# Side-chain substitutions in a minibinder against a DUF2524 family protein

Target, a DUF2524 family protein from Bacillaceae: MPLNHFEHVTEQLAQAKQAVERMQENQTGFAEAQQHVKIAEEALNELIHDPDLNSKTDQKEIQRASDLLRLIVETYQASN

Starting binder, 78 residues: MSEEEKMVVLASQLLIEMVRYMLKDPEFKRRHKKLLQFMVNTMLNIANSMLREPGTSKEAKAALEEIKAALEELKKMI

Backbone model:
Amino acid sequence: MPLNHFEHVTEQLAQAKQAVERMQENQTGFAEAQQHVKIAEEALNELIHDPDLNSKTDQKEIQRASDLLRLIVETYQASN
Amino acid sequence: MSEEEKMVVLASQLLIEMVRYMLKDPEFKRRHKKLLQFMVNTMLNIANSMLREPGTSKEAKAALEEIKAALEELKKMI
Repeated sequence: MPLNHFEHVTEQLAQAKQAVERMQENQTGFAEAQQHVKIAEEALNELIHDPDLNSKTDQKEIQRASDLLRLIVETYQASN
Repeated sequence: MSEEEKMVVLASQLLIEMVRYMLKDPEFKRRHKKLLQFMVNTMLNIANSMLREPGTSKEAKAALEEIKAALEELKKMI
């Protein structure tokens, strides 16, 4: 990929946010946003488990982002 | 703002938009009141924690204060 893992995560989070903002107009619900969230979560997990990338990151902020993404995913799962 | 700070801010903003959307559906709001309260309180705890860190950038602090204000408004709507 031409973008580093951080840029990929932030790009997918930005896309998920735009999808949620658009839901009021096109009634696609959370499904579009959920795909972007899943991709962002996978990219963050790759960053966390890569020793070279992980050693170059602020662990507290990565943990906070991970906690927020987990909350988003659990919310989708629990909303049934 | 660092890339790590951007991730936290974007994730928080996404959660806020999800809560806003959920609150527009009265039946969803009624059925999931406890979940919505948990989401908002958890996000407030994270925002406050990051605001207390001495290394948090000026730009991130400004964004987190706006996020905190939005969360406090959403809390009143639940």

The target site is helical, with a hydrophobic middle that includes Leu13, Leu68, Leu71 and Ile72. Phe6 and the charged Asp58, Lys60, Glu61 and Arg64 mark one end, Phe30 and Tyr76 the other. The binder covers this surface with two helices and a loop.

All structures and binding effects here are computed, and none has been tested experimentally. Each candidate alters the best binder so far, called the reference, and is compared with it.

## Glutamate 53 to tryptophan

Changing loop glutamate 53 to tryptophan is predicted to diminish binding greatly. Glu53 forms salt bridges with target Lys60 and Arg64, which a neutral ring cannot replace. That loss is a plausible cause, although the candidate cannot be placed reliably on the target.

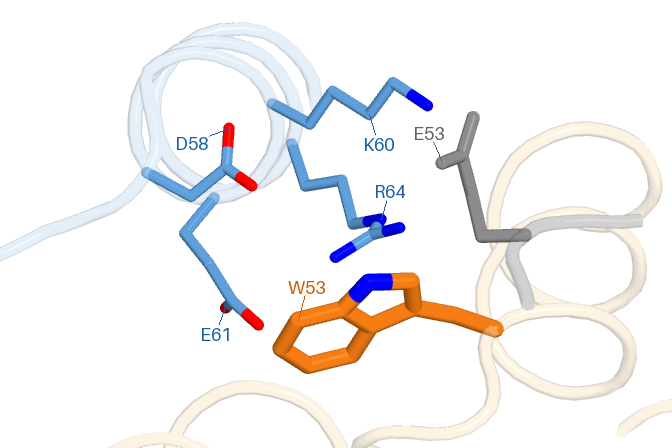
Glutamate 53 (old side chain, gray) to tryptophan (new, orange), with target Lys60 and Arg64 (blue). Here and below, any dashes link polar atoms that lie close in one sampled model; the description keeps to bonds found in a majority of the models.

## Threonine 56 to lysine

With loop threonine 56 changed to lysine, computed binding stays about level. Thr56 only grazes target Glu61, while the lysine lies near the like-charged target Arg64. This peripheral position seems to tolerate the charge, and the reference is unchanged.

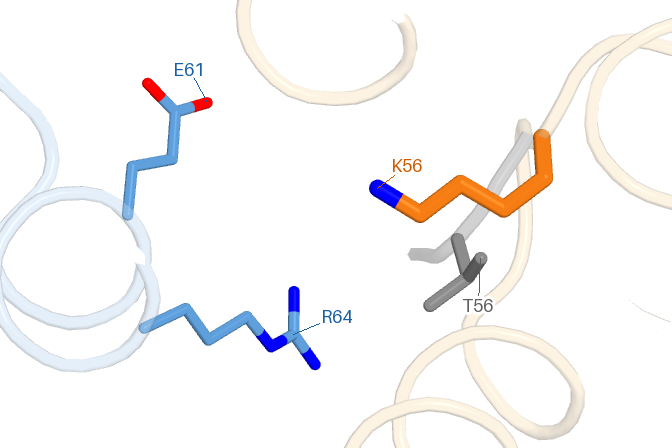
Threonine 56 to lysine, with target Glu61 and Arg64.

## Leucine 15 to tyrosine

Leucine 15 to tyrosine, in helix 1, ranks worse. The leucine nestles against target Leu68, Leu71 and Ile72. Tyrosine keeps Ile72 but trades both leucines for target Thr75, suggesting that its longer, polar-tipped side chain fits this hydrophobic patch poorly.

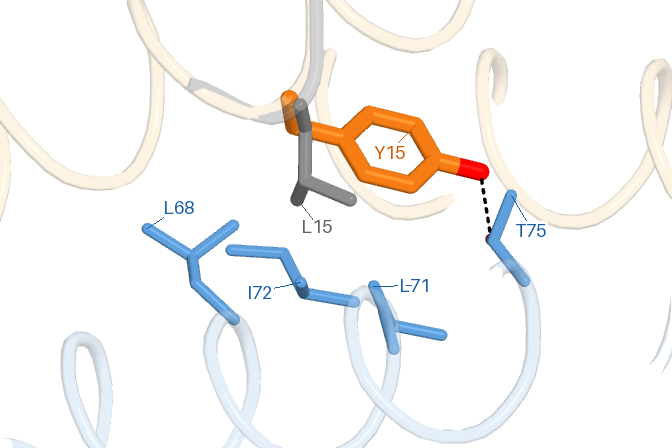
Leucine 15 to tyrosine, with target Leu68, Leu71, Ile72 and Thr75.

## Leucine 15 to valine, serine 49 to asparagine

Pairing leucine 15 to valine with serine 49 to asparagine is expected to reduce affinity. The shorter valine scarcely reaches target Leu71 and Ile72. In helix 2, asparagine loses the serine's hydrogen bonding to target Arg64. Either loss could be responsible.

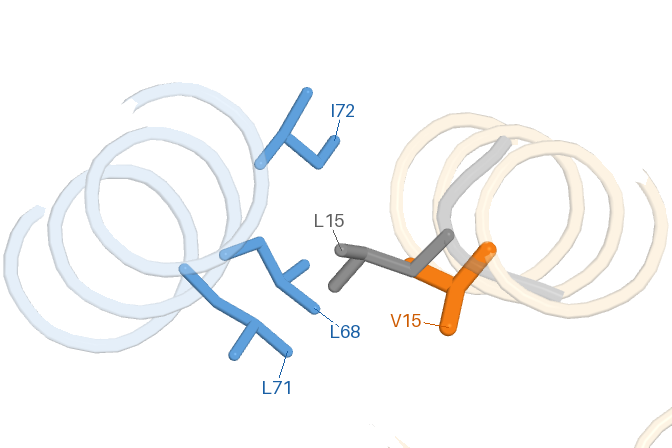
Leucine 15 to valine, with target Leu68, Leu71 and Ile72.

## Methionine 50 to glutamine

Methionine 50 to glutamine, in helix 2, ranks about the same and is not retained. Both side chains lie against target Glu61 and Arg64, and glutamine adds hydrogen bonds to each. These may merely replace bonds to water.

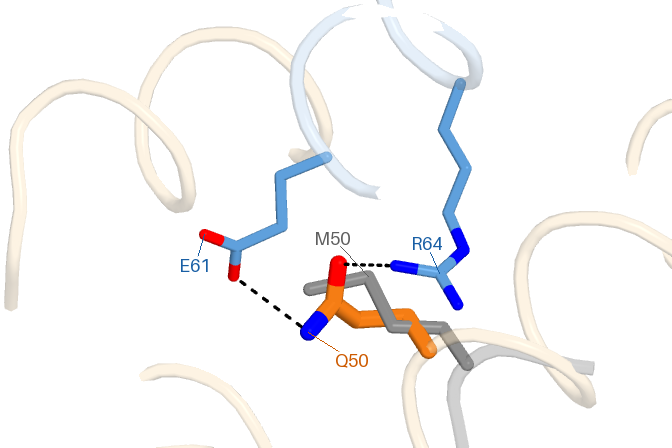
Methionine 50 to glutamine, with target Glu61 and Arg64.

## Glutamate 3 to leucine, methionine 7 to threonine

Computed binding goes down with glutamate 3 to leucine and methionine 7 to threonine, both in helix 1. Binder Leu3 keeps target Phe6 and adds Glu7. Binder Thr7 also keeps Phe6 but exchanges target Val9 and Ile62 for Ala65. Losing methionine's hydrophobic reach may matter, though neither substitution is tested alone.

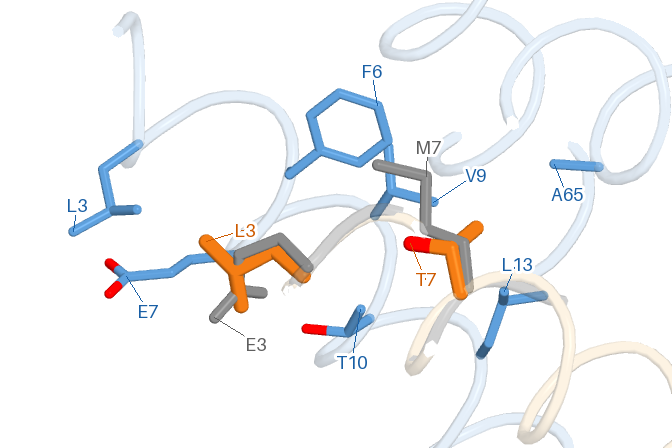
Methionine 7 to threonine and glutamate 3 to leucine, with target Phe6, Glu7, Val9 and Ala65.

## Glutamate 4 to serine, leucine 14 to isoleucine

Together, glutamate 4 to serine and leucine 14 to isoleucine are predicted to boost binding greatly, and both helix 1 substitutions enter the reference. Glu4 lies against target Phe6, Ile62 and the acidic Asp58 and Glu61. Serine still touches both acids and hydrogen-bonds to Asp58, probably with less repulsion. Isoleucine keeps target Ala16 and Ile72 while exchanging Val20 for Leu13 and Lys17. The two contributions cannot be separated.

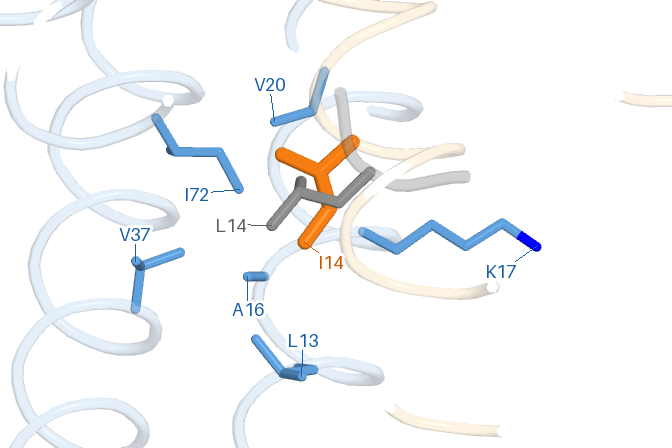
Leucine 14 to isoleucine, with target Leu13, Ala16, Lys17, Val20 and Ile72.

## Serine 4 to tyrosine, methionine 18 to arginine

The candidate with serine 4 to tyrosine and methionine 18 to arginine ranks worse. The binder shifts, and Tyr4 loses the serine's hold on target Asp58 and Glu61. In helix 1, Met18 rests on target Phe30, Ile72, Thr75 and Tyr76, whereas arginine pairs with target Glu74 beside the like-charged Arg70. The original, largely nonpolar surroundings may disfavor a charge.

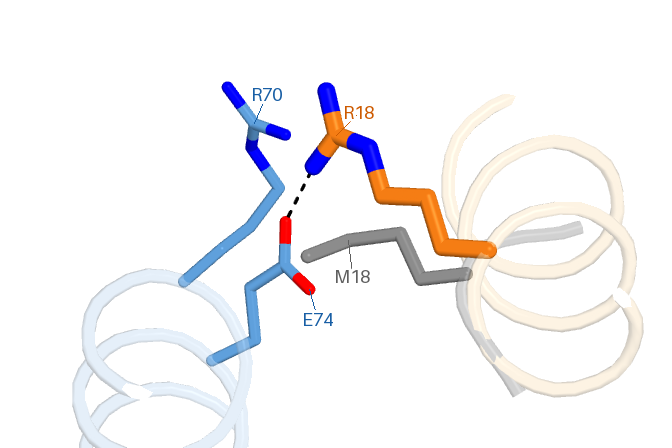
Methionine 18 to arginine, with target Arg70 and Glu74 and the old binder overlaid on the new pose.

## Methionine 18 to threonine

Computed binding goes up sharply with methionine 18 to threonine, which joins the reference. Threonine gives up target Phe30 and Thr75, keeps Ile72 and Tyr76, and adds a hydrogen bond to Tyr76. Elsewhere, binder Met7 reaches target Leu47 and binder Ala11 meets target Ala65. A compact side chain offering both a methyl and a hydroxyl may let the helix seat better.

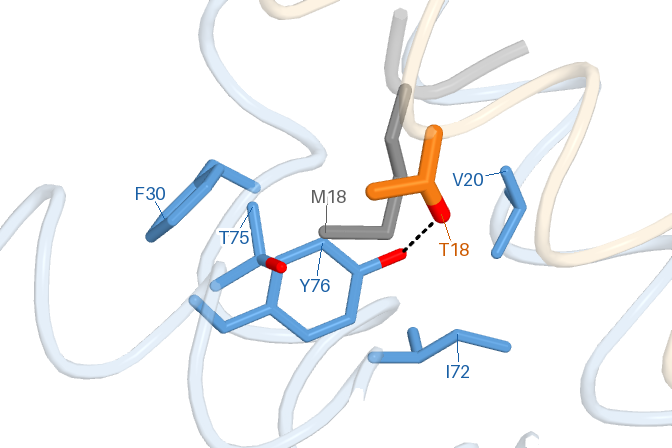
Methionine 18 to threonine, with target Phe30, Ile72, Thr75 and Tyr76.

## Leucine 10 to tyrosine, phenylalanine 28 to tryptophan

Leucine 10 to tyrosine with phenylalanine 28 to tryptophan is expected to reduce affinity. In helix 1, tyrosine touches target Leu13 and Ala14, as leucine does. In helix 2, tryptophan keeps target Thr75 and Ala78 but loses Ser79. Binder Thr18 also leaves target Ile72, so the added bulk may disturb neighboring packing.

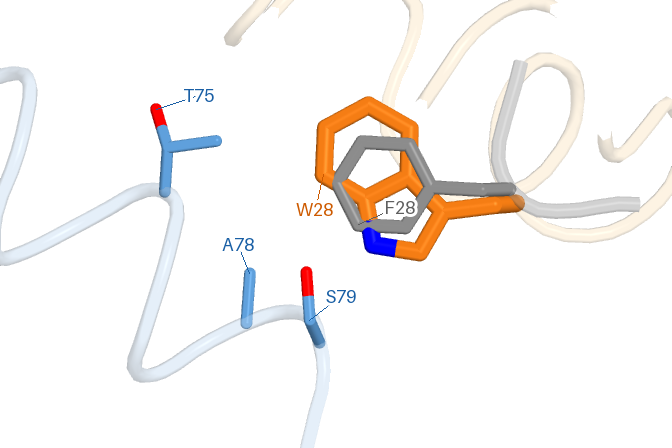
Phenylalanine 28 to tryptophan, with target Thr75, Ala78 and Ser79.

## Valine 8 to arginine, methionine 50 to glycine

Combining valine 8 to arginine with methionine 50 to glycine ranks far worse. Both original residues touch target Glu61. Arginine, in helix 1, forms a salt bridge with it but also approaches the positive target Arg64. Glycine makes no lasting contact and may destabilize helix 2. These costs could outweigh the new bridge.

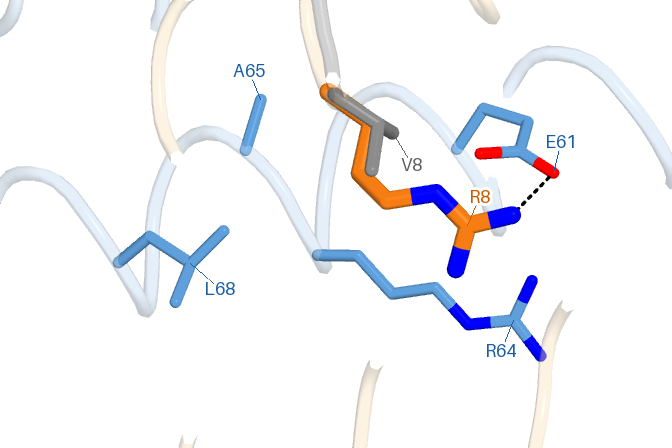
Valine 8 to arginine, with target Glu61 and Arg64.

## Isoleucine 14 to leucine, tyrosine 21 to aspartate

Isoleucine 14 to leucine plus tyrosine 21 to aspartate is predicted to diminish binding severely. The binder sits differently, with position 14 leaving target Ala16, Lys17 and Ile72, and position 21 leaving target Met23, Gln24 and Phe30. Because the starting binder accommodates Leu14, suspicion falls on replacing helix 1's aromatic ring with a short acid, though that effect is not isolated.

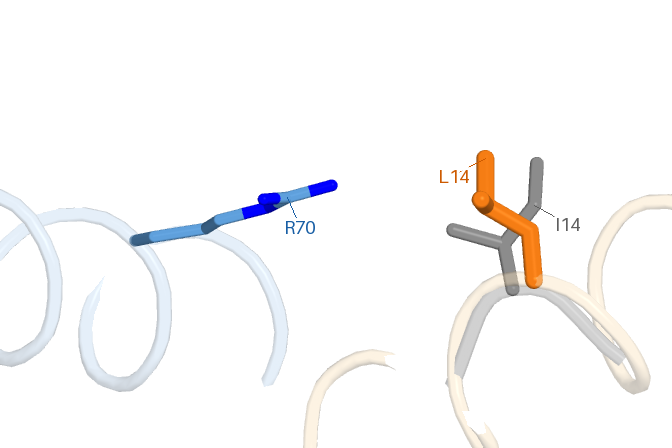
Isoleucine 14 to leucine, with target Arg70 and the old binder overlaid on the new pose.

## Leucine 15 to tryptophan, histidine 32 to isoleucine

Computed binding goes down steeply with leucine 15 to tryptophan and histidine 32 to isoleucine. Tryptophan retains target Ile72 and hydrogen-bonds to target Thr75, while position 32 in helix 2 only brushes target Ala78 either way. Helix 1 loses packing against target Leu47, Asp58 and Ala65, perhaps because the large ring displaces it.

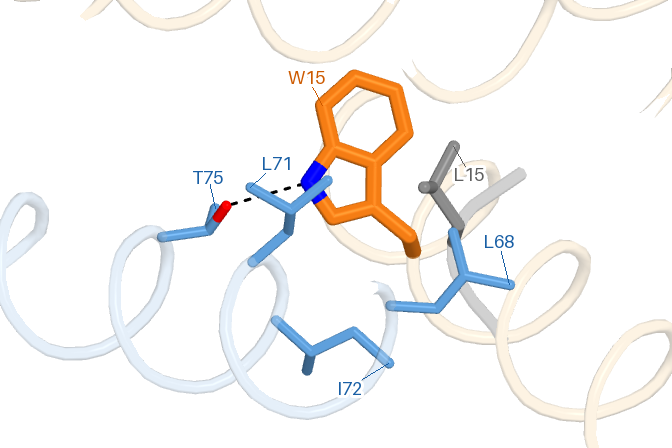
Leucine 15 to tryptophan, with target Ile72 and Thr75.

## Serine 4 to histidine, arginine 20 to threonine

Serine 4 to histidine with arginine 20 to threonine ranks much worse. Histidine adds contact with target Phe6 and Ile62 and still hydrogen-bonds to Asp58, but lacks serine's bond to Glu61. Position 20 in helix 1 has no stable partner in either form, and binder Gln13 loses its hydrogen bond to target Lys17. The extra packing apparently fails to compensate.

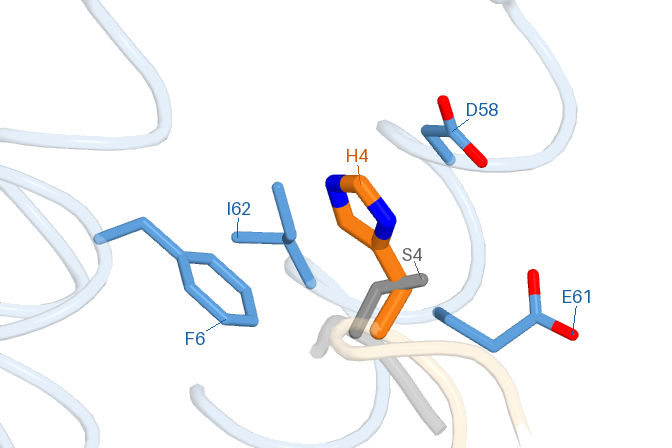
Serine 4 to histidine, with target Phe6, Asp58, Glu61 and Ile62.

## Threonine 18 to methionine, tyrosine 21 to phenylalanine

Changing threonine 18 to methionine and tyrosine 21 to phenylalanine is expected to reduce affinity greatly. Methionine forfeits the hydrogen bond to target Tyr76, and phenylalanine keeps target Met23 but loses Gln24 and Phe30. The earlier single substitution at position 18 suggests that methionine accounts for at least part of the decline.

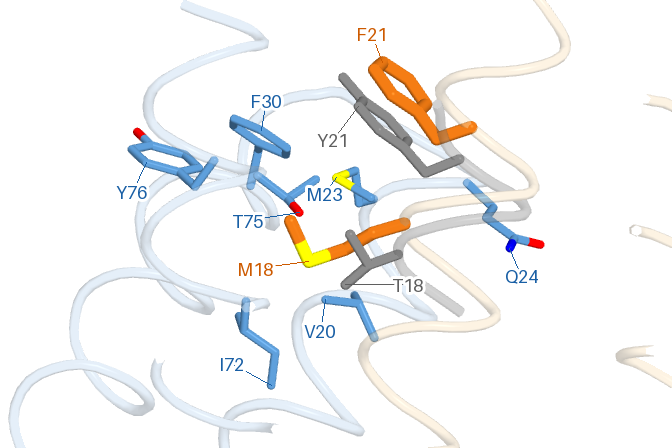
Threonine 18 to methionine and tyrosine 21 to phenylalanine, with target Met23, Gln24, Phe30 and Tyr76.

## Leucine 35 to serine, phenylalanine 38 to lysine

Leucine 35 to serine with phenylalanine 38 to lysine is expected to enhance affinity, and both pass into the reference. These helix 2 positions keep their respective partners, target Thr75 and Leu71, so local contacts do not explain the gain. A subtle repositioning may contribute, since binder Arg20 and Lys24 now engage target Gln24, and binder Tyr21 reaches target Gln27.

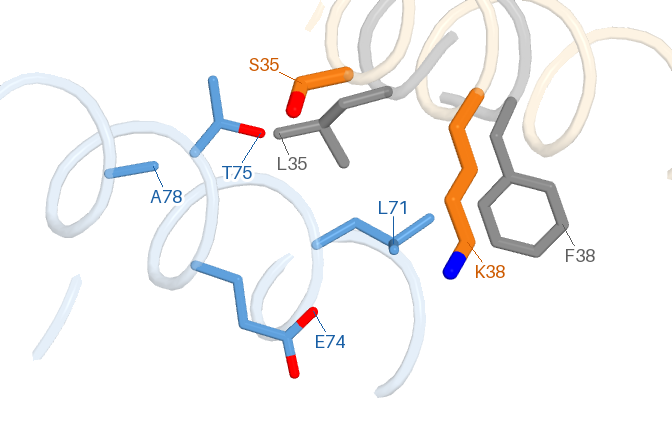
Leucine 35 to serine and phenylalanine 38 to lysine, with target Leu71 and Thr75.

## Leucine 10 to glutamate, histidine 32 to asparagine

The candidate carrying leucine 10 to glutamate and histidine 32 to asparagine ranks far worse. The binder adopts another pose, in which Glu10 forms a salt bridge with target Lys17 in place of leucine's packing against target Leu13. Asparagine loses histidine's contact with target Ala78 and Ser79. The ion pair seems a poor exchange for that packing.

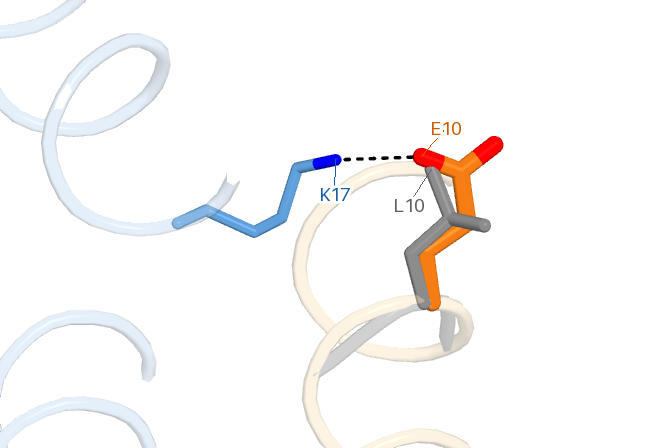
Leucine 10 to glutamate, with target Lys17 and the old binder overlaid on the new pose.

## The resulting binder and the target's preferences

The best design ranks far better than the start. It carries glutamate 4 to serine, leucine 14 to isoleucine, methionine 18 to threonine, leucine 35 to serine and phenylalanine 38 to lysine, and its interface is predicted with confidence.

Final sequence: MSESEKMVVLASQILIETVRYMLKDPEFKRRHKKSLQKMVNTMLNIANSMLREPGTSKEAKAALEEIKAALEELKKMI

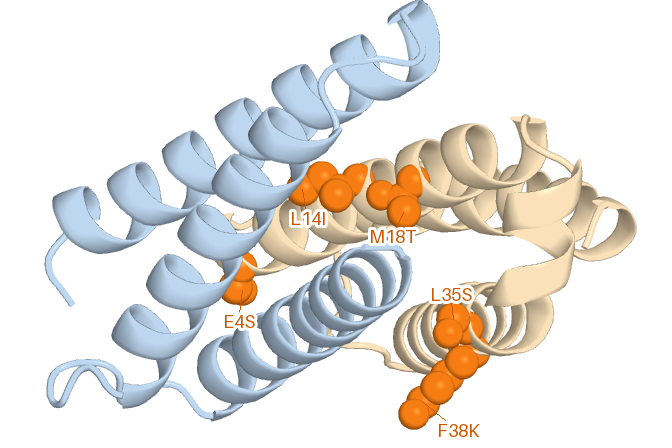
The final complex, with the target pale blue, the binder pale orange and side chains that differ from the start as orange spheres.

The predictions favor a nonpolar, nonaromatic core along binder helix 1, where Met7, Leu10, Ala11, Ile14 and Leu15 cover target Phe6, Leu13, Leu68 and Ile72. Helix 2 supports it with Met39, Met43 and Ile46, and accepts polar Ser35 and Lys38 alongside. Small hydroxyl side chains are favored on either side of the core: binder Ser4 at target Asp58 and Glu61, and binder Thr18 at target Tyr76. At the ends, the models favor binder Tyr21 against target Met23 and Phe30, and an acid at binder position 53 facing target Lys60 and Arg64.

The predictions argue against bulky rings at binder positions 4, 15 and 53, shorter side chains at 7 and 15, and charges at 10, 18 and 21, even when a new hydrogen bond or salt bridge appears. Single substitutions support the preferences for binder Leu15, Thr18 and Glu53, while the others rest on paired changes or modeled contacts and are less certain.